The target was a DeoR family transcriptional regulator of rhamnose utilization from an unclassified Geomicrobium.

Target sequence: MPMSRQSPRSNQERYGKANTQQQQIAKEAVARIEPEQTVFIGGASIHYALLQYLPVDFAYTVVTNSVEIAYHLRDYTHVTTYLIGGEVKSSGNMTDSLALENSRRFSVDLCFASAGGISAKGLSTATPEVAVFHEHIYAASAKVIALVEHHKFDTTMFSSICPLARIHEVITDSDTLDDHLAPMKNAGVSITIADTEAG

Starting nanobody (VHH), numbered sequentially along the chain: QVQLVESGGGLVQAGGSLRLSCAASRSISGFNAMGWYRQAPGKQRELVADINITGLTNYADSVKGRFTIARDNAKNTAYLQMNSLKPEDTAVYYCNAVEKKRPAVDLWGQGTQVTVSS

Predicted starting complex, target first:
């Protein structure tokens, strides 16, 4: 299998676009949030999809490295938001050494992980800087749930984020092939399929 | 017993406009999100547009710039303004609402046909 070196997606590609599979994954994901938890939500397009369905009837805390996510969370009076500061990239995300240093101040109960690829080798992404930042956040989290669309499976990008052992659950869409899920099952990762036809 | 009732569908020539309405039988302040899905023959149902309780909107790439979604809590109604319609927009359009409950529960309307002739 050739190694993928896909570029990070632009801000316009990440936000404001309807995606039925991301929507179904997001609906499953927000159900995992419990009152008074600290939750990490990053700046990937799947994280942006969470905004549509975030719980509005109890208090919790969000930690994010995304200007866009933090900006929208201002409208959620029941959510306490902490923005991990650093150099703001064109994507609106902060993953530099200052952001990494600042991220050490937080303990996270629930982390919604994203990746450019997932395979038997774990989660991966395009650049080492992004990989290092996310590896730290995932390692500092009590529970890590990976939100991954079907097309990212059986893919290993240039920079490793973490092994499958770090991941507690994967939520994916119904187009994901059983053969692509086998490595996660073998590693003891819980699998949830978000069905586009669920009512 | 919340019900969603769609209206405003029909037959229109390409380039025309339609406005879909989705009226809820109870206050829509109880929904995290409302929106529209569509399903063409032989295809999966797809999200067209939605809007959440904070006013945040999403649009399918194929309709962005042509369709506008709005939410009127006072009228318990969501609207989809559909401009510059194309034959590819032909489908049954379903209103959807996501309740505030845990876990989130989807509510669906019965659907309204939109047909765009060339």
């Amino acid at each position: 299998m050739p190694m993928s070196r896909q570029s990070p997606r632009s801000n316009q590609e990440r936000y404001g676009k309807a995606n039925t599979q991301q929507q179904q994954i997001a609906k499953e994901a927000v159900a995992r949030i419990e009152p008074e938890q600290t939750v990490f939500i990053g700046g990937a397009s799947i994280h942006y999809a969470l905004l549509q369905y975030l719980p509005v009837d109890f208090a919790y805390t969000v930690v994010t490295n995304s200007v866009e996510i933090a900006y929208h969370l201002r409208d959620y009076t029941h959510v306490t938001t902490y923005l991990i500061g650093g150099e703001v990239k064109s994507s609106g995300n902060m993953t530099d050494s200052l952001a990494l240093e600042n991220s050490r101040r937080f303990s996270v109960d629930l982390c919604f992980a994203s990746a450019g690829g997932i395979s038997a080798k774990g989660l991966s992404t395009a650049t080492p800087e992004v990989a290092v930042f996310h590896e730290h956040i995932y390692a500092a989290s009590a529970k890590v749930i990976a939100l991954v669309e079907h097309h990212k499976f059986d893919t290993t990008m240039f920079s490793s984020i973490c092994p499958l052992a770090r991941i507690h659950e994967v939520i994916t869409d119904s187009d994901t092939l059983d053969d692509h899920l086998a490595p996660m099952k073998n590693a003891g990762v819980s699998i949830t399929i978000a069905d586009t036809e669920a009512g | 017993q919340v019900q969603l009732v769609e209206s405003g569908g029909g037959l229109v020539q390409a380039g025309g406009s339609l406005r879909l309405s989705c009226a809820a039988s109870r206050s829509i302040s109880g929904f995290n999100a409302m929106g529209w899905y569509r399903q063409a023959p032989g295809k999966q149902r797809e999200l067209v547009a939605d809007i959440n309780i904070t006013g945040l909107t999403n649009y399918a790439d194929s309709v962005k710039g042509r369709f506008t979604i709005a939410r009127d809590n006072a009228k318990n109604t969501a609207y989809l303004q559909m401009n510059s319609l194309k034959p590819e927009d032909t489908a049954v359009y379903y209103c959807n609402a996501v309740e505030k409950k845990r876990p989130a529960v989807d509510l669906w309307g019965q659907g309204t046909q939109v047909t765009v002739s060339s």

All structures and outcomes described here were computed, and none was measured.

The N96R variant was predicted to bind the target far worse than the starting design. Binder Asn96, at the base of CDR3, had only grazed target Lys27, and with arginine there the nanobody could not be placed on the target with confidence. A long, positively charged side chain beside a lysine may have brought both crowding and repulsion. The starting design remained the incumbent, the best design so far and the parent of the next variant.

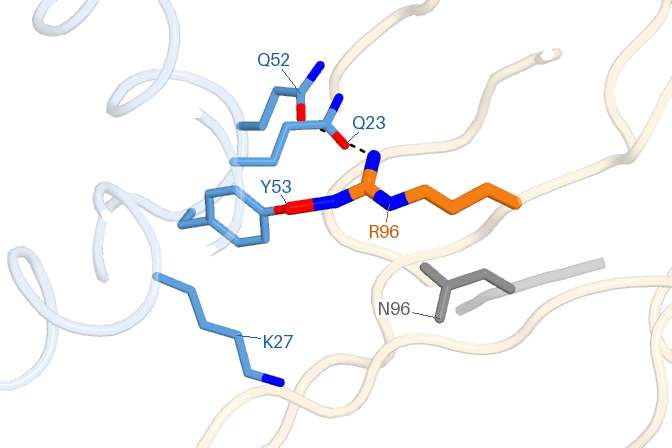
N96R is shown with target Gln23, Lys27, Gln52 and Tyr53, with the old side chain in gray, the new one in orange and target residues in blue. Throughout, dashed lines are the polar contacts of just the one model drawn; the text goes by what most predictions agree on, which may be fewer bonds.

With N52S, predicted binding suffered greatly. Binder Asn52, in CDR2, had hydrogen bonded to target Tyr76 and the backbone of target Leu51 while resting against target Gln52. The serine variant gave no reliable model of the complex. Serine is also polar, but it was probably too short to span the same partners, and Asn52 was kept.

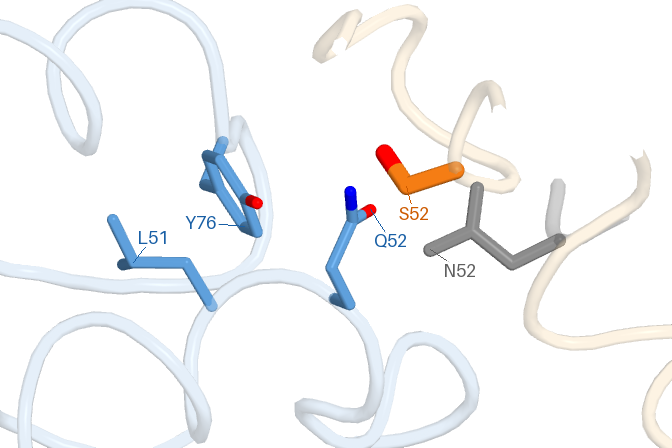
N52S is shown with target Leu51, Gln52 and Tyr76.

Once N52T, N58Y, R102G and D106E were in the sequence together, predicted affinity was far lower. In CDR2, the mutations replaced the hydrogen-bonding Asn52, along with Asn58, which had lain against target Ala18. In CDR3, Arg102 had formed a salt bridge with target Glu34, hydrogen bonded to the backbone of target Ile33 and leaned on target Phe58, while Asp106 had formed a salt bridge with target Lys27. No dependable binding geometry emerged, and the loss could not be assigned to any single mutation. None was carried forward.

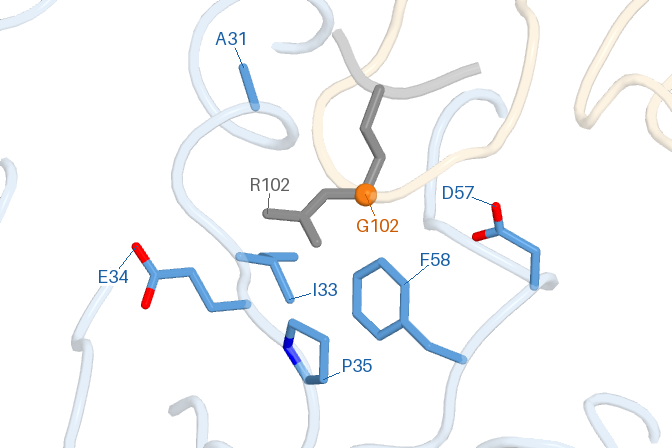
R102G is shown with target Ile33, Glu34, Pro35 and Phe58.

For L56Y, the computed verdict on binding was unfavorable. Binder Leu56, in CDR2, had packed against target Leu51, and its backbone had hydrogen bonded to target Gln52. The tyrosine variant's position on the target was uncertain, but a rigid aromatic ring may have been too bulky for the space that leucine occupied. The incumbent stood.

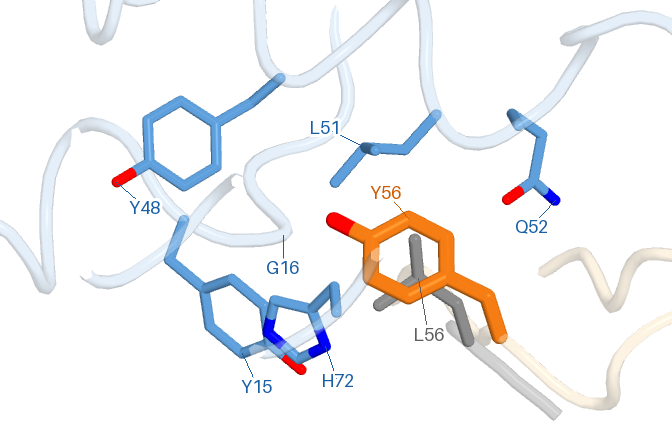
L56Y is shown with target Tyr48, Leu51, Gln52 and His72.

Next, D106K was examined. Modelled binding to the target was greatly diminished by it. The mutation reversed the charge of the CDR3 residue that had paired with target Lys27. Although no trustworthy complex was obtained, the likely cost was the exchange of a salt bridge for repulsion between lysines. Asp106 was retained.

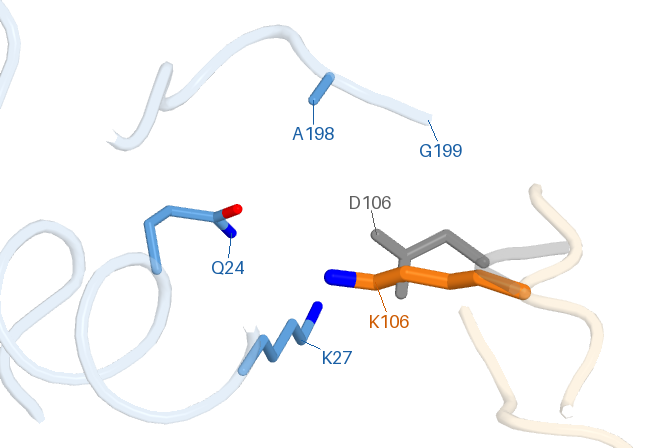
D106K is laid onto the incumbent's pose beside target Gln24, Lys27, Ala198 and Gly199.

The L56T variant was predicted to bind far more weakly than the incumbent and was set aside. Its placement on the target was unresolved. Threonine is shorter and more polar than leucine, so it probably made a poor partner for the hydrophobic side chain of target Leu51.

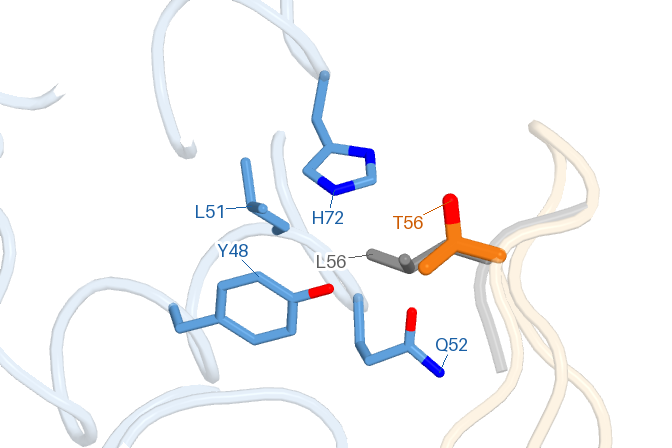
L56T is laid onto the incumbent's pose beside target Tyr48, Leu51, Gln52 and His72.

In the case of I53R, computed binding suffered severely. Binder Ile53, in CDR2, had only brushed target Val56, and the arginine variant had no well-defined bound position. So slight a contact did not explain so large a loss, although a bulky charged group may have been unwelcome beside a nonpolar valine. Ile53 stayed.

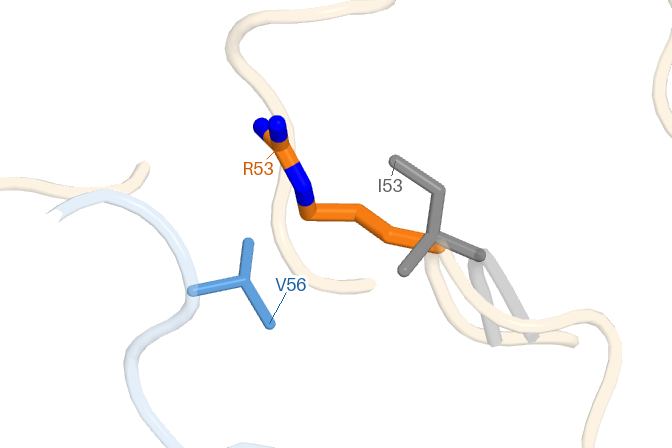
I53R is shown with target Val56.

Once D106H was in the sequence, expected affinity was much lower, and the mutation was dropped. The modelled complex was too uncertain to reveal new contacts. Histidine is mostly uncharged at neutral pH and cannot replace a carboxylate opposite target Lys27. Together with D106K, this suggested that losing the negative charge was costly even without reversing it.

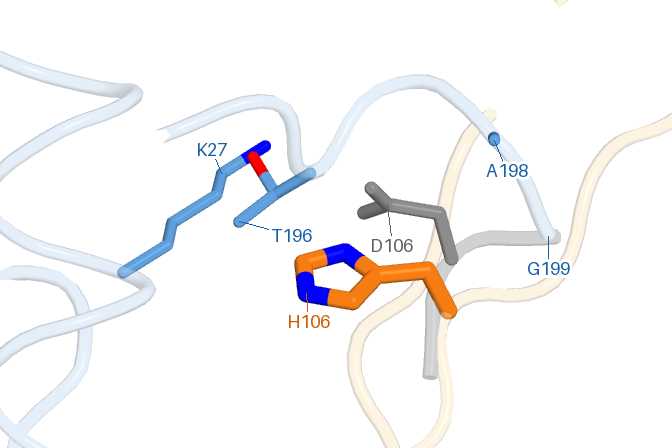
D106H is shown with target Lys27, Thr196, Ala198 and Gly199.

For L56I, the predicted binding verdict was strongly unfavorable. No reliable arrangement of the two proteins was found, and leucine was kept. Isoleucine matches leucine in size and is similarly hydrophobic, but it branches closer to the backbone. The fit against target Leu51, or the local conformation of CDR2, therefore seemed to depend on side-chain shape.

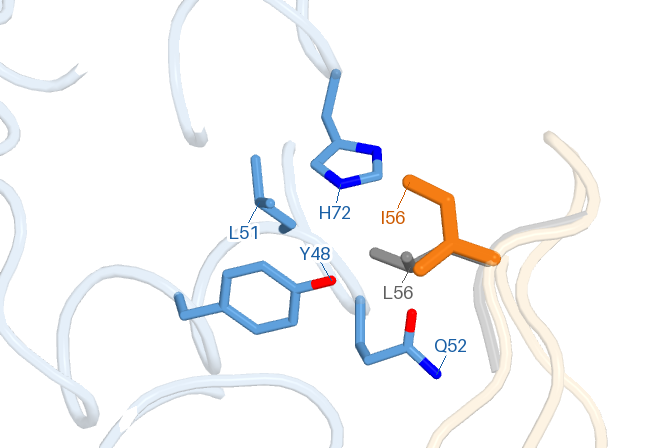
L56I is laid onto the incumbent's pose beside target Tyr48, Leu51, Gln52 and His72.

When L56G was examined, predicted binding was sharply diminished. Glycine removed the side chain that had met target Leu51, and the nanobody's position became uncertain. Lost hydrophobic packing and a more flexible loop were both plausible causes. The starting design was still the incumbent.

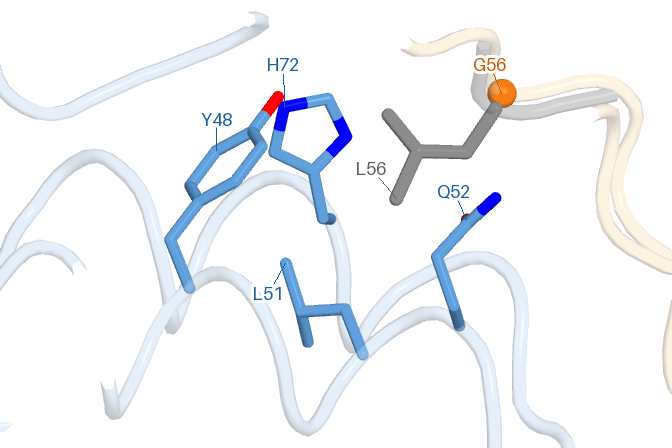
L56G is laid onto the incumbent's pose beside target Tyr48, Leu51, Gln52 and His72.

The T54K variant was predicted to bind the target better. Binder Thr54, in CDR2, had rested against target Asp75 and Tyr76. Lysine kept the packing with Tyr76 and made a hydrogen bond to the backbone of Asp75. It probably suited the site because its hydrocarbon stem can lie along an aromatic ring, while its positive charge complements a nearby aspartate.

Contacts also shifted elsewhere. Binder Tyr37 moved its hydrogen bond from target Gln23 to Gln24, and binder Asp50 lost its bond to Gln23. Binder Leu47 and Val98 gained packing against target Thr20 and Lys27, respectively. The T54K variant became the incumbent.

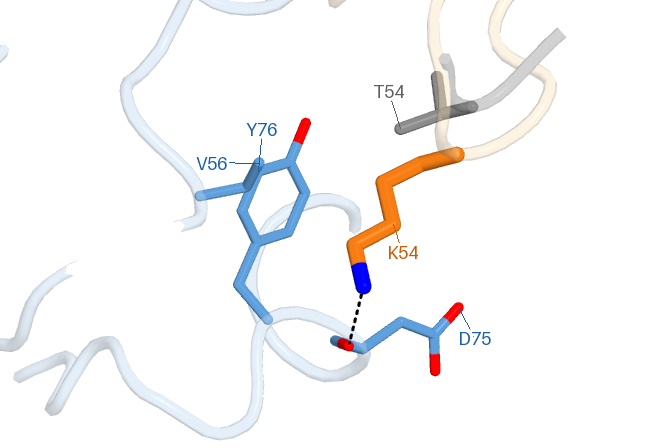
T54K is shown with target Val56, Asp75 and Tyr76.

With V98I, modelled binding improved. Binder Val98, in CDR3, had packed against target Lys27 and Tyr53, and isoleucine kept the same partners. Its extra carbon presumably filled the space between them more fully. Elsewhere, binder Trp108 gained contact with target Ala198, and binder Asp106 lost its packing against Lys27, though not the salt bridge. V98I was carried forward with T54K.

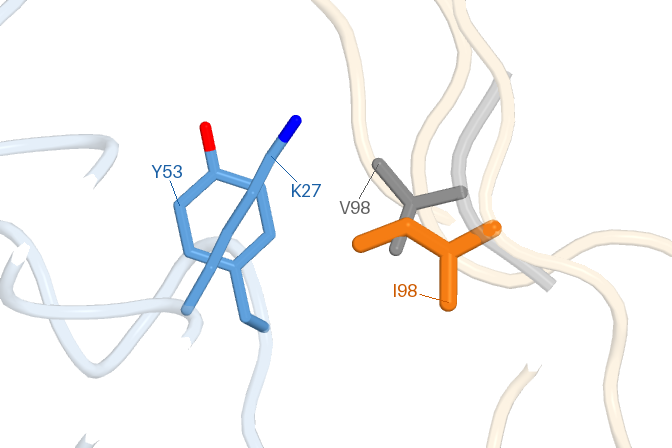
V98I is shown with target Lys27 and Tyr53.

Once I51G was in the sequence, predicted affinity was lower. This CDR2 position made only marginal contact with target Gln52, whether it held isoleucine or glycine. The neighboring binder Asn52, however, lost its hydrogen bond to target Tyr76 and gained one to the backbone of Gln52. The effect may thus have been indirect, through a loosened loop. The incumbent was unchanged.

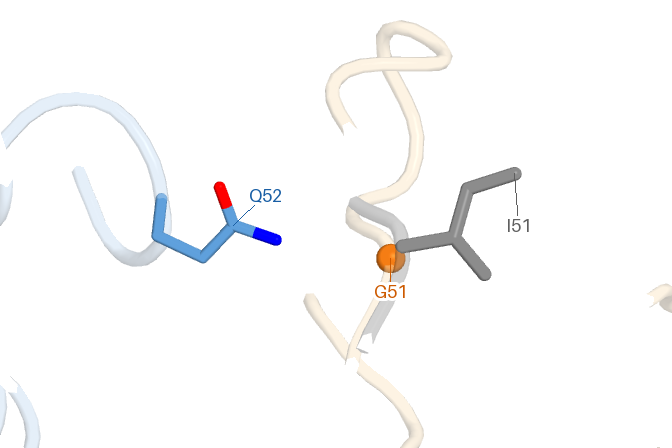
I51G is shown with target Gln52.

For D50Q, I51G, N58I and K100A together, the computed verdict on binding was favorable. In CDR2, Gln50 preserved the hydrogen bonds that aspartate had made to target Gln52 and Tyr53, and its longer side chain also packed against them. Binder Asn58 had by then only skimmed target Asn19, Gln23 and Gln52, whereas Ile58 nestled against target Gly16, Ala18, Gln23 and Gln52. Binder position 51 stayed at the fringe of the interface. In CDR3, Lys100 had packed against target Val56, but Ala100 scarcely reached Val56 or Asp57.

Beyond the mutated sites, binder Leu47 gained contact with target Ala18, binder Leu56 traded packing against target Gln52 for Tyr48, and binder Tyr59 formed a main-chain hydrogen bond with target Gly16. Binder Tyr37 lost contact with target Thr20, and binder Asn96 lost a hydrogen bond to target Lys27. Closer packing at positions 50 and 58 was a plausible source of the gain, but neither mutation was tested alone. All four entered the incumbent, including I51G, which had been unfavorable by itself.

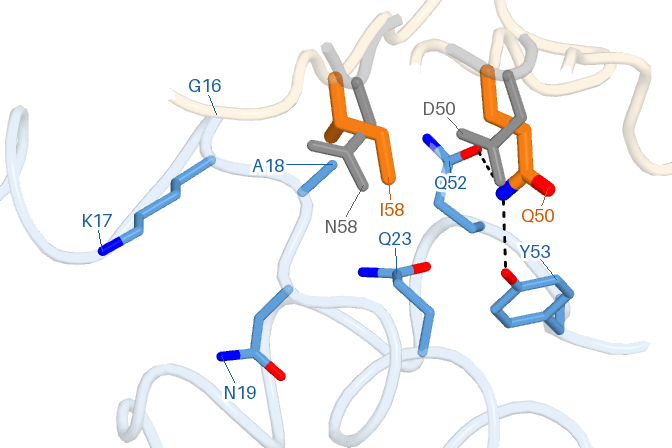
N58I and D50Q are shown with target Gly16, Ala18, Gln23, Gln52 and Tyr53.

Next, I98Y was examined. Predicted binding to the target was enhanced by it. Like isoleucine, tyrosine packed against target Lys27 and Tyr53, but it also reached target Val30 and hydrogen bonded to the backbone of Lys27. The progression from valine to isoleucine to tyrosine suggested a site with room for a larger side chain and a polar tip. Binder Gln50 and Asn96 gained hydrogen bonds to target Gln23 and Lys27, respectively. Binder Ala100 settled against target Pro55, while binder Arg102 lost contact with target Phe58. The mutation was kept.

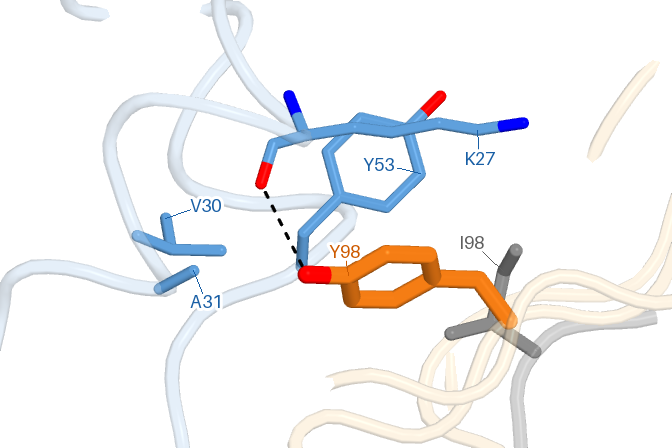
I98Y is shown with target Lys27, Val30, Ala31 and Tyr53.

The I98Y variant was the best overall. It carried D50Q, I51G, T54K, N58I, V98Y and K100A, had a confidently modelled interface, and was predicted to bind far better than the starting design.

Final sequence: QVQLVESGGGLVQAGGSLRLSCAASRSISGFNAMGWYRQAPGKQRELVAQGNIKGLTIYADSVKGRFTIARDNAKNTAYLQMNSLKPEDTAVYYCNAYEAKRPAVDLWGQGTQVTVSS

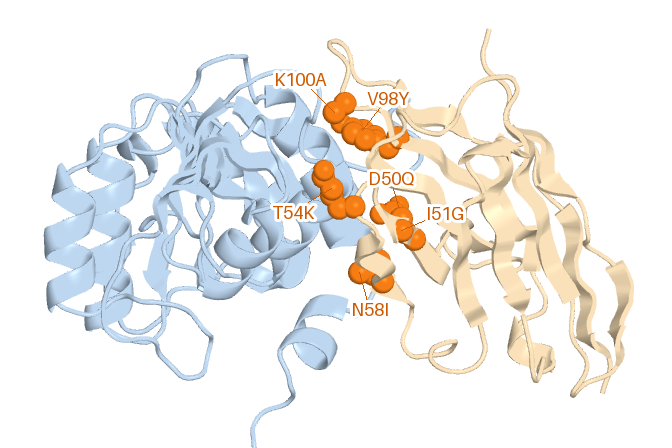
The whole final complex is shown with the target in pale blue, the binder in pale orange and the side chains that differ from the start as orange spheres.

Against this target, the predictions favored an interface carried by CDR2 and CDR3, with support from framework residues such as Tyr37 and Leu47. In CDR2, they favored asparagine at 52 to hydrogen bond with the backbone of target Leu51, lysine at 54 to meet target Asp75 and Tyr76, and leucine at 56 to fit against target Tyr48, Leu51 and His72. Glutamine at 50 and isoleucine at 58 packed well around target Gln52, although they were favored only as part of a group. In CDR3, the preference was for a large aromatic residue, tyrosine, at 98 among target Lys27, Val30 and Tyr53, and for a negatively charged aspartate at 106 opposite Lys27.

The predictions disfavored arginine at binder positions 53 and 96, lysine or histidine at 106, the shorter serine at 52, and glycine at 51 as a lone change. They also disfavored every replacement tried for binder Leu56, even its isomer isoleucine.